Mutational study of a nanobody designed against cobalt-precorrin 5A hydrolase

The starting design was a 112-residue nanobody that lay across loops and helices of cobalt-precorrin 5A hydrolase from Phyllobacteriaceae, using its three binding loops (CDRs) and part of its framework. Nothing was measured experimentally, and all structures and outcomes are computational predictions.

Target sequence: MIVAGIGSRKGVSREQVLGAINTALGVHDLDIARLDALATGKLKQHEDAIFQAGRQLRRAIIIVGDAELAEAGKRARTHSELSLEATGAPSLSEAAALAAAGPGSRLLGPRIVREAVTCAIAISGDKA

Starting nanobody: EVQLVESGGGLVQAGGSLRLSCVASGISDDLFEFAWYRQPPGNERDWVATIIDDFTFYADSVKGRFTVSRDNAKNTLYLQMNSLEPEDTATYYCWDELDDIWGQGTLVTVSS

This is the structural model for those sequences.
Amino acid sequence: MIVAGIGSRKGVSREQVLGAINTALGVHDLDIARLDALATGKLKQHEDAIFQAGRQLRRAIIIVGDAELAEAGKRARTHSELSLEATGAPSLSEAAALAAAGPGSRLLGPRIVREAVTCAIAISGDKA
Amino acid sequence: EVQLVESGGGLVQAGGSLRLSCVASGISDDLFEFAWYRQPPGNERDWVATIIDDFTFYADSVKGRFTVSRDNAKNTLYLQMNSLEPEDTATYYCWDELDDIWGQGTLVTVSS
């Protein structure tokens, strides 16, 4: 399962969200067909642009609860520290992607930022 | 454009406390996703603390001693630093993740 986690400022457009998703997929050389779902935290559940992007891509939006987000944020910090950039801080997009992709998931790289939208790509571990 | 200005740095003795401020301008909504980093002399920038809405995360080296908070009415992010040690000596930066903007930094020197 490949999940794109989304964070954003208030009031971003659908085009800004789609742009960030496409940029993140491009960084990892992934076709949109490989993407299984979008994810974001409960605090962004009313950000219409994220849902509009999901509808256009025909991908489900996974809403990560507060407890799951907090736990995944700890894992995001660890993966960010292994990244080459000075972005060791956890982000909403990374935490949401990891939580939605499940236990044993990992980030493909640090989140990207484009036009006030963040996007990170996580891959699930194998199902039992 | 978004601009961040840190302040509150200075010389403090070990065991002391200091509060850093980061004033954000050009932001039209709540301070949502921000972090504090520090760069010790001659070293790379290290993550210190992050605030995402109401969630806070801390590096192990500062957990229990440092507290991040924000005041959206003043567009200001704070870092309360207690029980300071000489190893906390660094230039401290705030970072706006959503705009990928860094402040200019404020120097903290902790002496014995």
């Amino acid at each position: 399962m490949i999940v794109a986690g989304i964070g954003s400022r208030k009031g971003v457009s659908r085009e800004q969200v789609l742009g960030a998703i496409n940029t993140a997929l491009g960084v990892h050389d992934l076709d949109i067909a490989r993407l299984d779902a979008l994810a974001t935290g409960k605090l962004k559940q009313h950000e219409d642009a994220i849902f509009q992007a999901g509808r256009q891509l025909r991908r489900a939006i996974i809403i990560v609860g507060d407890a799951e987000l907090a736990e995944a944020g700890k894992r995001a910090r660890t993966h960010s520290e292994l990244s080459l950039e000075a972005t060791g801080a956890p982000s909403l997009s990374e935490a949401a992607a990891l939580a939605a992709a499940g236990p044993g998931s990992r980030l493909l790289g640090p989140r990207i930022v484009r036009e006030a939208v963040t996007c990170a790509i996580a891959i699930s571990g194998d199902k039992a | 454009e978004v601009q961040l200005v840190e302040s509150g740095g200075g010389l403090v003795q070990a065991g002391g406390s200091l509060r850093l401020s980061c004033v954000a301008s050009g932001i039209s909504d709540d301070l949502f996703e921000f972090a504090w980093y520090r760069q010790p002399p001659g070293n790379e920038r290290d993550w210190v603390a992050t605030i995402i809405d109401d969630f806070t995360f801390y590096a192990d080296s500062v957990k229990g001693r440092f507290t991040v908070s924000r005041d959206n009415a003043k567009n200001t992010l704070y870092l309360q630093m207690n029980s300071l040690e000489p190893e906390d000596t660094a230039t401290y930066y705030c970072w706006d993740e959503l705009d990928d903007i860094w402040g200019q930094g404020t120097l903290v020197t902790v002496s014995s």

Residues are numbered sequentially along each chain, without an antibody numbering scheme. Acidic side chains in CDR1 and CDR3 formed salt bridges with the target's R9, K10 and R111. CDR2 covered a more hydrophobic surface around target L43, L69, P90 and L92, while framework residues Y37 and W47 rested against the target loop carrying A89.

The first step introduced A35E, Y58P, E97K and D99L, and the variant came out behind the starting design in the prediction. Binder E97 and D99 had paired with target R111 and R9, respectively. The variant could not be placed reliably, but lysine facing arginine would be expected to repel, and proline may have distorted the binder's backbone.

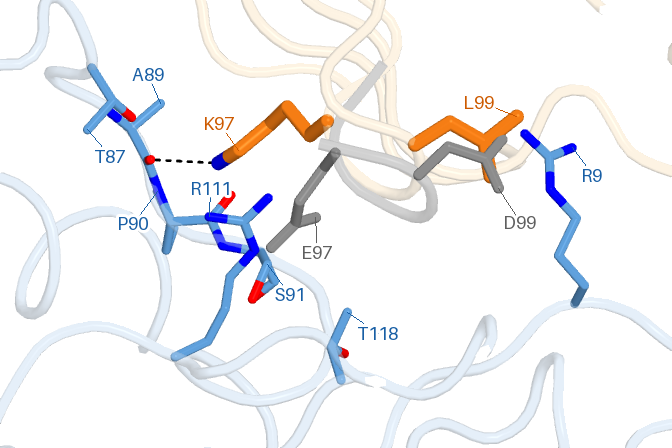
E97K and D99L near target R9, S91 and R111, with old side chains gray, new ones orange and target residues blue. Dashes in these pictures mark polar contacts in a single prediction; a bond that most other predictions lack is treated as absent in the text.

D30G, T50S, I52Y and D96E together gave a predicted loss. Binder D30 and D96 had formed salt bridges to target K10 and R9, while binder T50 and I52 lay along target P90 to L92. With the new binding geometry uncertain, lost charge could not be separated from altered packing.

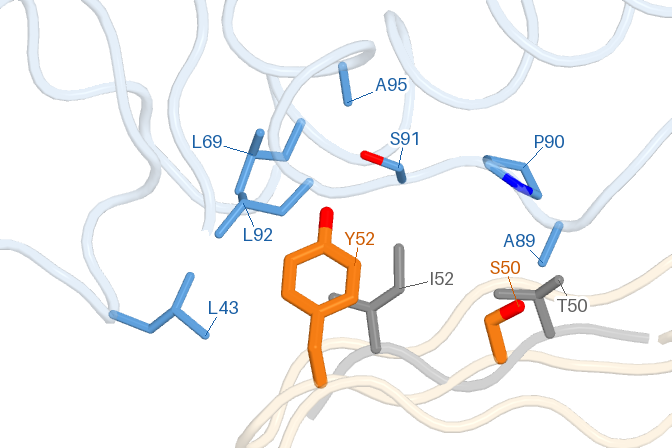
I52Y and T50S beside target L69, P90, S91 and L92.

The combination D29L, A35L and F57Y scored below the start and yielded no dependable complex. Leucine could not preserve the salt bridge from binder D29 to target R9, and the added hydroxyl may have fitted poorly where F57 had met target G73 and P90.

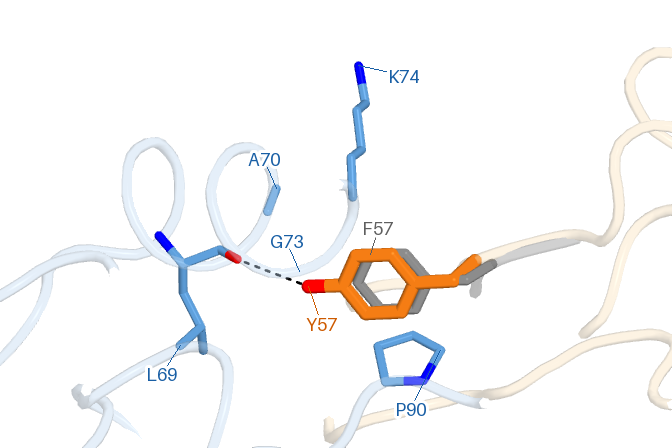
F57Y beside target A70, G73, K74 and P90.

With D29P, D30R, D53T and L98R, the nanobody was expected to be a weaker binder. Its placement was unresolved, but arginines replaced residues that had contacted target K10 and R9, making charge repulsion a plausible cause.

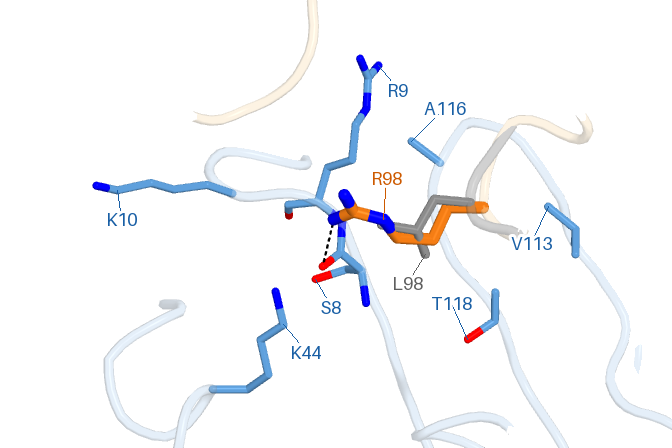
L98R near target S8, R9, K10 and T118.

Next came D53N, F57L and E97R, which fell behind in the prediction. No clear arrangement of the two proteins emerged. As in the first step, a positive side chain replaced the binder's partner for target R111, probably turning attraction into repulsion.

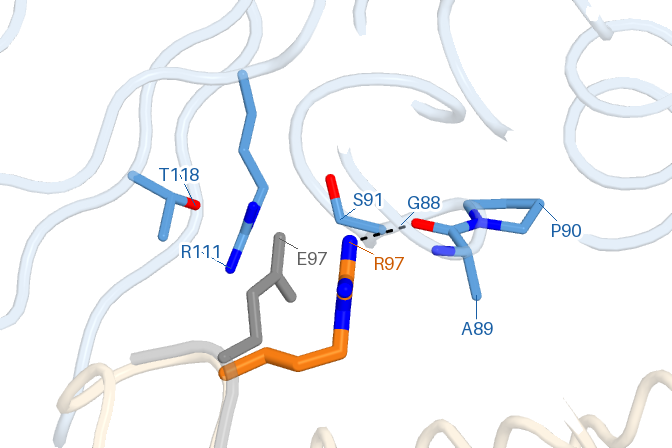
E97R near target S91, R111 and T118.

F32Y, T50F, W95S and D96E led to a predicted loss. Binder W95 had lain against target T87 and R111, and T50 against target P90. Shrinking one side chain and enlarging the other may have spoiled the fit, though no trustworthy structure showed this.

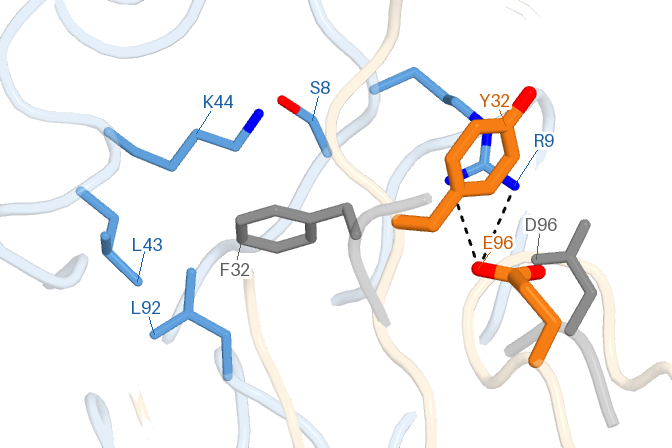
F32Y and D96E near target R9, L43, K44 and L92.

The variant carrying D29Y, D30Y, A35V and F57L scored below the start. Its contacts could not be assigned, but neutral tyrosines could not reproduce the salt bridges from CDR1 to target R9 and K10.

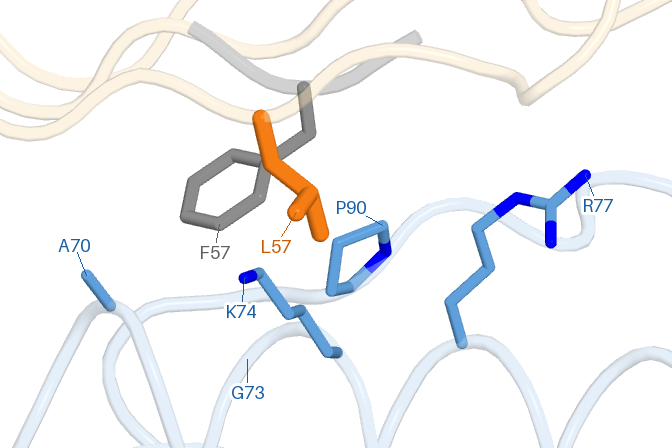
F57L beside target A70, G73, K74 and P90.

D29A, T50G and D96S were expected to weaken binding. They removed acids that had paired with target R9 and a side chain that had touched target P90, and the resulting complex was poorly defined.

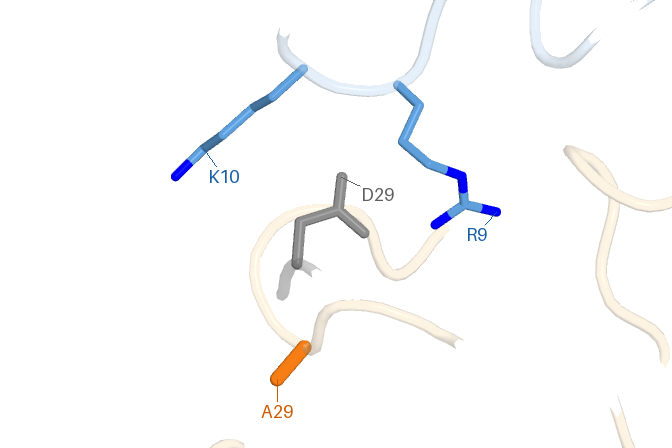
D29A near target R9 and K10, with the variant superimposed on the earlier pose.

D29T, F55Y and Y58F came out behind in the prediction, so the start remained the best design so far. Binder F55 had rested on target D66, L69 and A70, whereas Y58 only grazed target R77. Beyond the removal of the D29 charge, the contacts offered little explanation, and the new placement was uncertain.

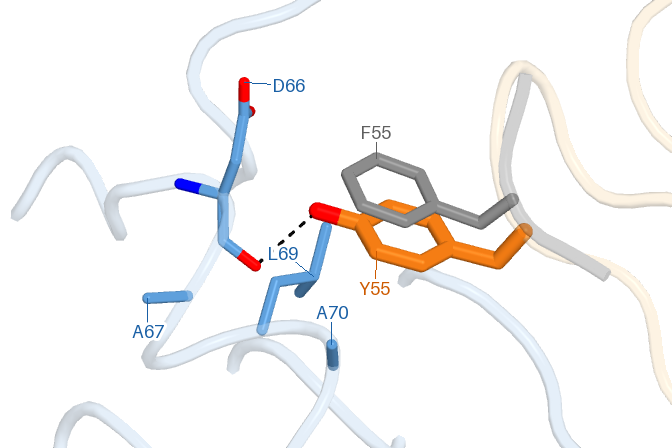
F55Y beside target D66, A67, L69 and A70.

The pair F32D and I52F produced a predicted gain and was carried forward. Binder F32 had lain against target L43, K44 and L92; aspartate instead formed a salt bridge with that lysine. F52 kept the isoleucine's contacts with target S91 and L92 and extended to L69, P90 and A95, suggesting that the ring filled this hydrophobic patch more fully. Neither mutation was tested alone, so the credit could not be divided.

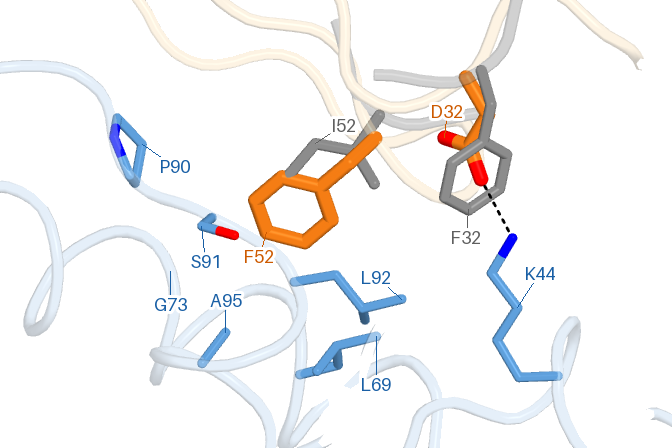
I52F and F32D with target K44, L69, P90, L92 and A95.

On this background, D29R, D53E, Y58L and L98A caused a large predicted loss. No reliable binding mode emerged. Arginine at binder position 29 may have been repelled by target R9 and K10, while alanine offered little to replace the packing of L98 against target S8 and R9.

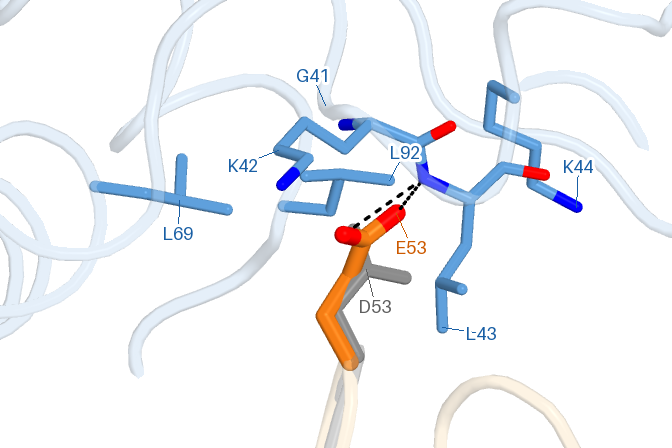
D53E near target K42, L43, L69 and L92.

D29V and D99S scored about level with the best design so far and were not kept. Both positions lost their salt bridges to target R9, but binder D32 switched from target K44 to R9, and binder L31 picked up contacts with target K10 and K44. This rearrangement may have compensated, and it cautioned against blaming earlier losses on D29 or D99 alone.

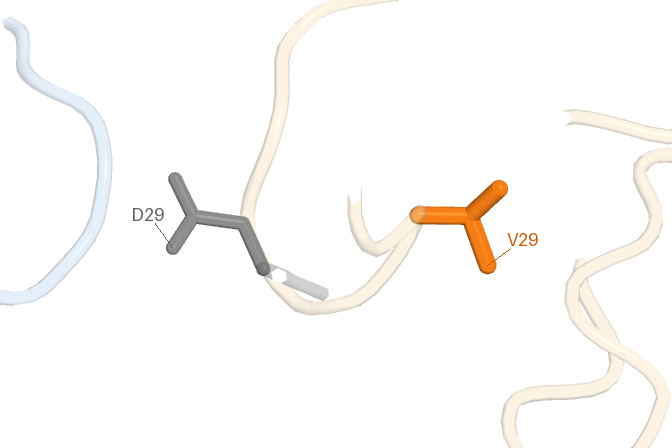
D29V with the old binder superimposed on the new pose and no target residue near enough to draw.

With F52V and E97W, the design scored far below the best design so far, and its position on the target was unclear. Valine was probably too small to cover the patch around target L69, P90 and A95 that F52 had reached. Tryptophan, bulky and uncharged, could not replace the salt bridge to target R111.

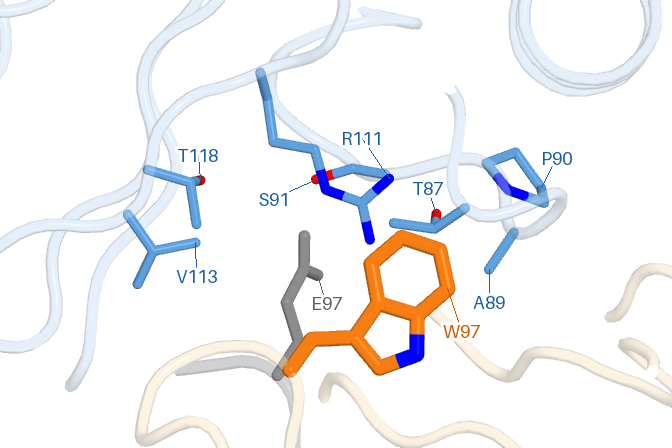
E97W near target S91, R111 and T118, with the variant superimposed on the earlier pose.

The step combining D53N, F55Y, F57L and E97D came out behind in the prediction. Binder D97 still engaged target S91 and R111. However, N53 lost the aspartate's contacts with target L69 and L92, and Y55 touched only target A70, so thinner CDR2 packing was a possible cause.

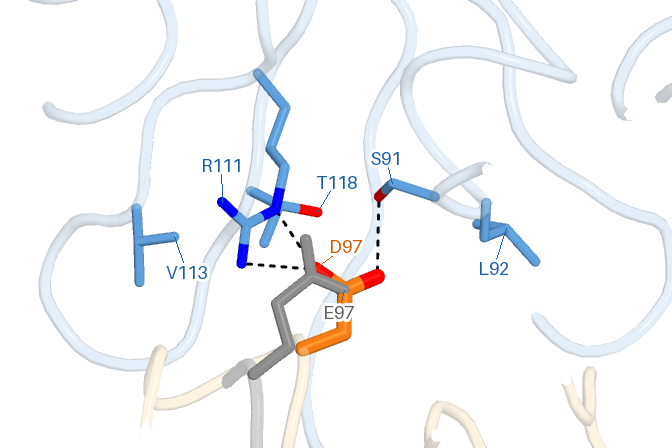
E97D near target S91, L92, R111 and T118.

E33D, E97D and L98M came out ahead in the prediction, and all three were carried forward. The binder shifted on the target. Its D97 held the salt bridge to target R111 and hydrogen-bonded to the backbone of target L92, while the longer, flexible M98 added target G7 and L92 to the leucine's contacts. D33 lost the glutamate's hydrogen bond to target S91 and only brushed the surface. The new CDR3 contacts may have outweighed that loss, although no single mutation was isolated.

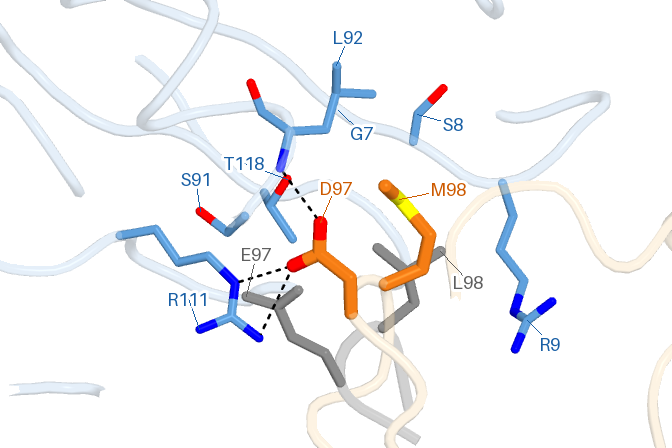
L98M and E97D with target G7, S8, R9, L92 and R111.

Introducing I27E, F57I, D97L and D100Y gave a large predicted loss. Binder D97 and D100 had both formed salt bridges with target R111, and neither replacement carried a charge. Leaving that arginine without a partner was a likely contributor, but the complex was too uncertain to confirm it.

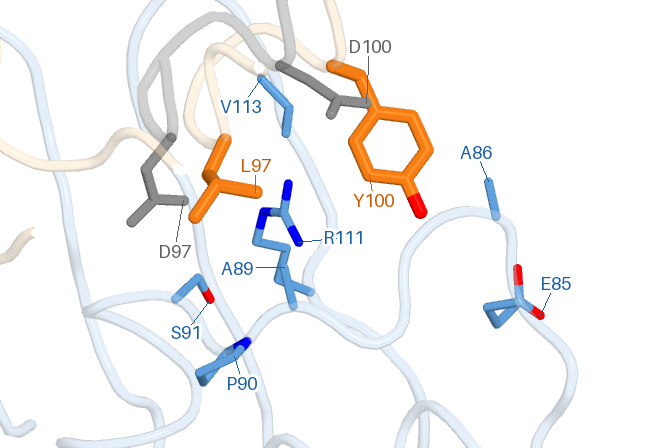
D97L and D100Y near target S91, R111 and V113.

The variant with F55V, D97E, M98L and D100R was expected to be a stronger binder and became the best design so far, returning positions 97 and 98 to their starting residues. The binder shifted again. The compact V55 reached target L69 as well as D66 and A70, E97 retained the salt bridge to target R111, and L98 lay against target S8, R9 and T118. R100 gave up its link to R111 and rested on target V113, while binder D29 changed its salt bridge partner from target R9 to K10. The contacts did not single out a cause for the gain.

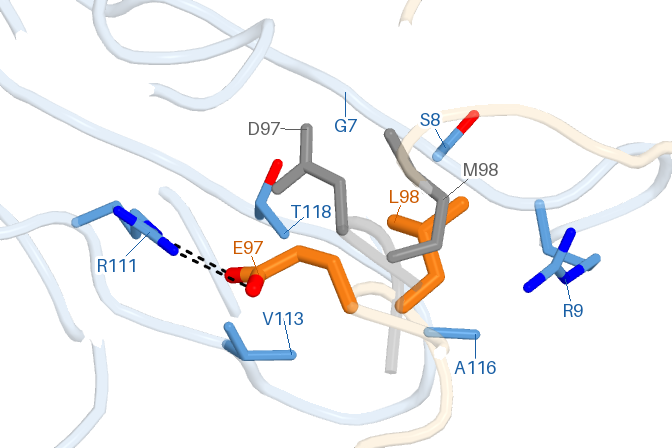
M98L and D97E with target S8, R9, R111 and T118.

D32W, D53W, F57M and E97Y fell far behind in the prediction and left no credible placement. Large aromatic side chains replaced the acids that had paired with target K44 and R111, along with binder D53, which had hydrogen-bonded to the backbone of target K42 and L43. Both lost polar contacts and crowding were plausible explanations.

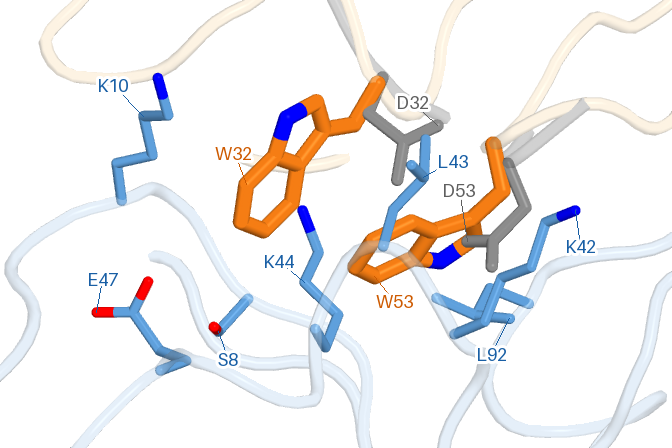
D53W and D32W near target K42, L43, K44 and L92, with the variant superimposed on the earlier pose.

F52I, D53L, F57L and L98M scored far below the best design so far. Binder I52 no longer reached target A95, and L53, although still against target G41 and L43, lacked the aspartate's hydrogen bonds to the target backbone. L57 and M98 touched additional target residues, which apparently did not compensate.

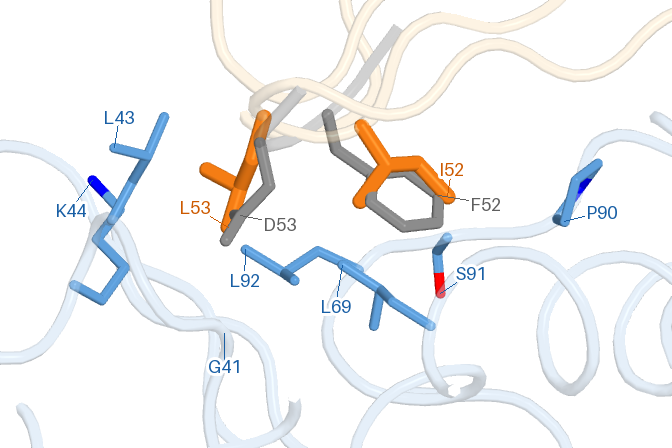
D53L and F52I beside target G41, L43, L69, P90 and L92.

The best design overall differed from the start by F32D, E33D, I52F, F55V and D100R. It came out far ahead of the starting nanobody in the prediction, and its interface was modelled with confidence.

Final nanobody: EVQLVESGGGLVQAGGSLRLSCVASGISDDLDDFAWYRQPPGNERDWVATIFDDVTFYADSVKGRFTVSRDNAKNTLYLQMNSLEPEDTATYYCWDELDRIWGQGTLVTVSS

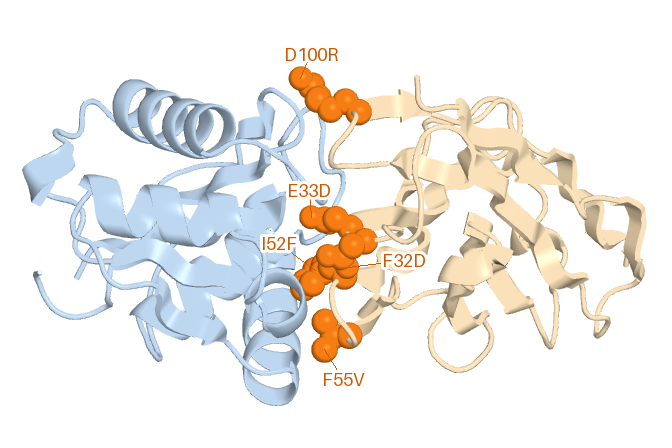
The final complex, with the target pale blue, the binder pale orange and the side chains that differ from the start shown as orange spheres.

The predictions favored a binder that met the target's basic residues with acids and covered its hydrophobic patch with nonpolar side chains. Binder position 97 suited glutamate or aspartate opposite target R111, and every variant with a neutral or positive residue there scored lower. Binder D32 paired with target K44, and binder D29, D30, D96 and D99 surrounded target R9 and K10, although D29 and D99 could be replaced together with little predicted change.

In CDR2, the preferred designs had phenylalanine at 52 over target L69, P90, L92 and A95, aspartate at 53 beside target L43, valine or phenylalanine at 55, and phenylalanine at 57 over target P90. Framework W47 covered the same target loop, and leucine or methionine at binder position 98 lay against target S8 and R9. The predictions disfavored positive charges facing target R9 or K10 or replacing binder E97, loss of the aspartate at 53, and smaller side chains in place of F52 or F57. Because mutations were always made in groups, these preferences remained inferences from combinations.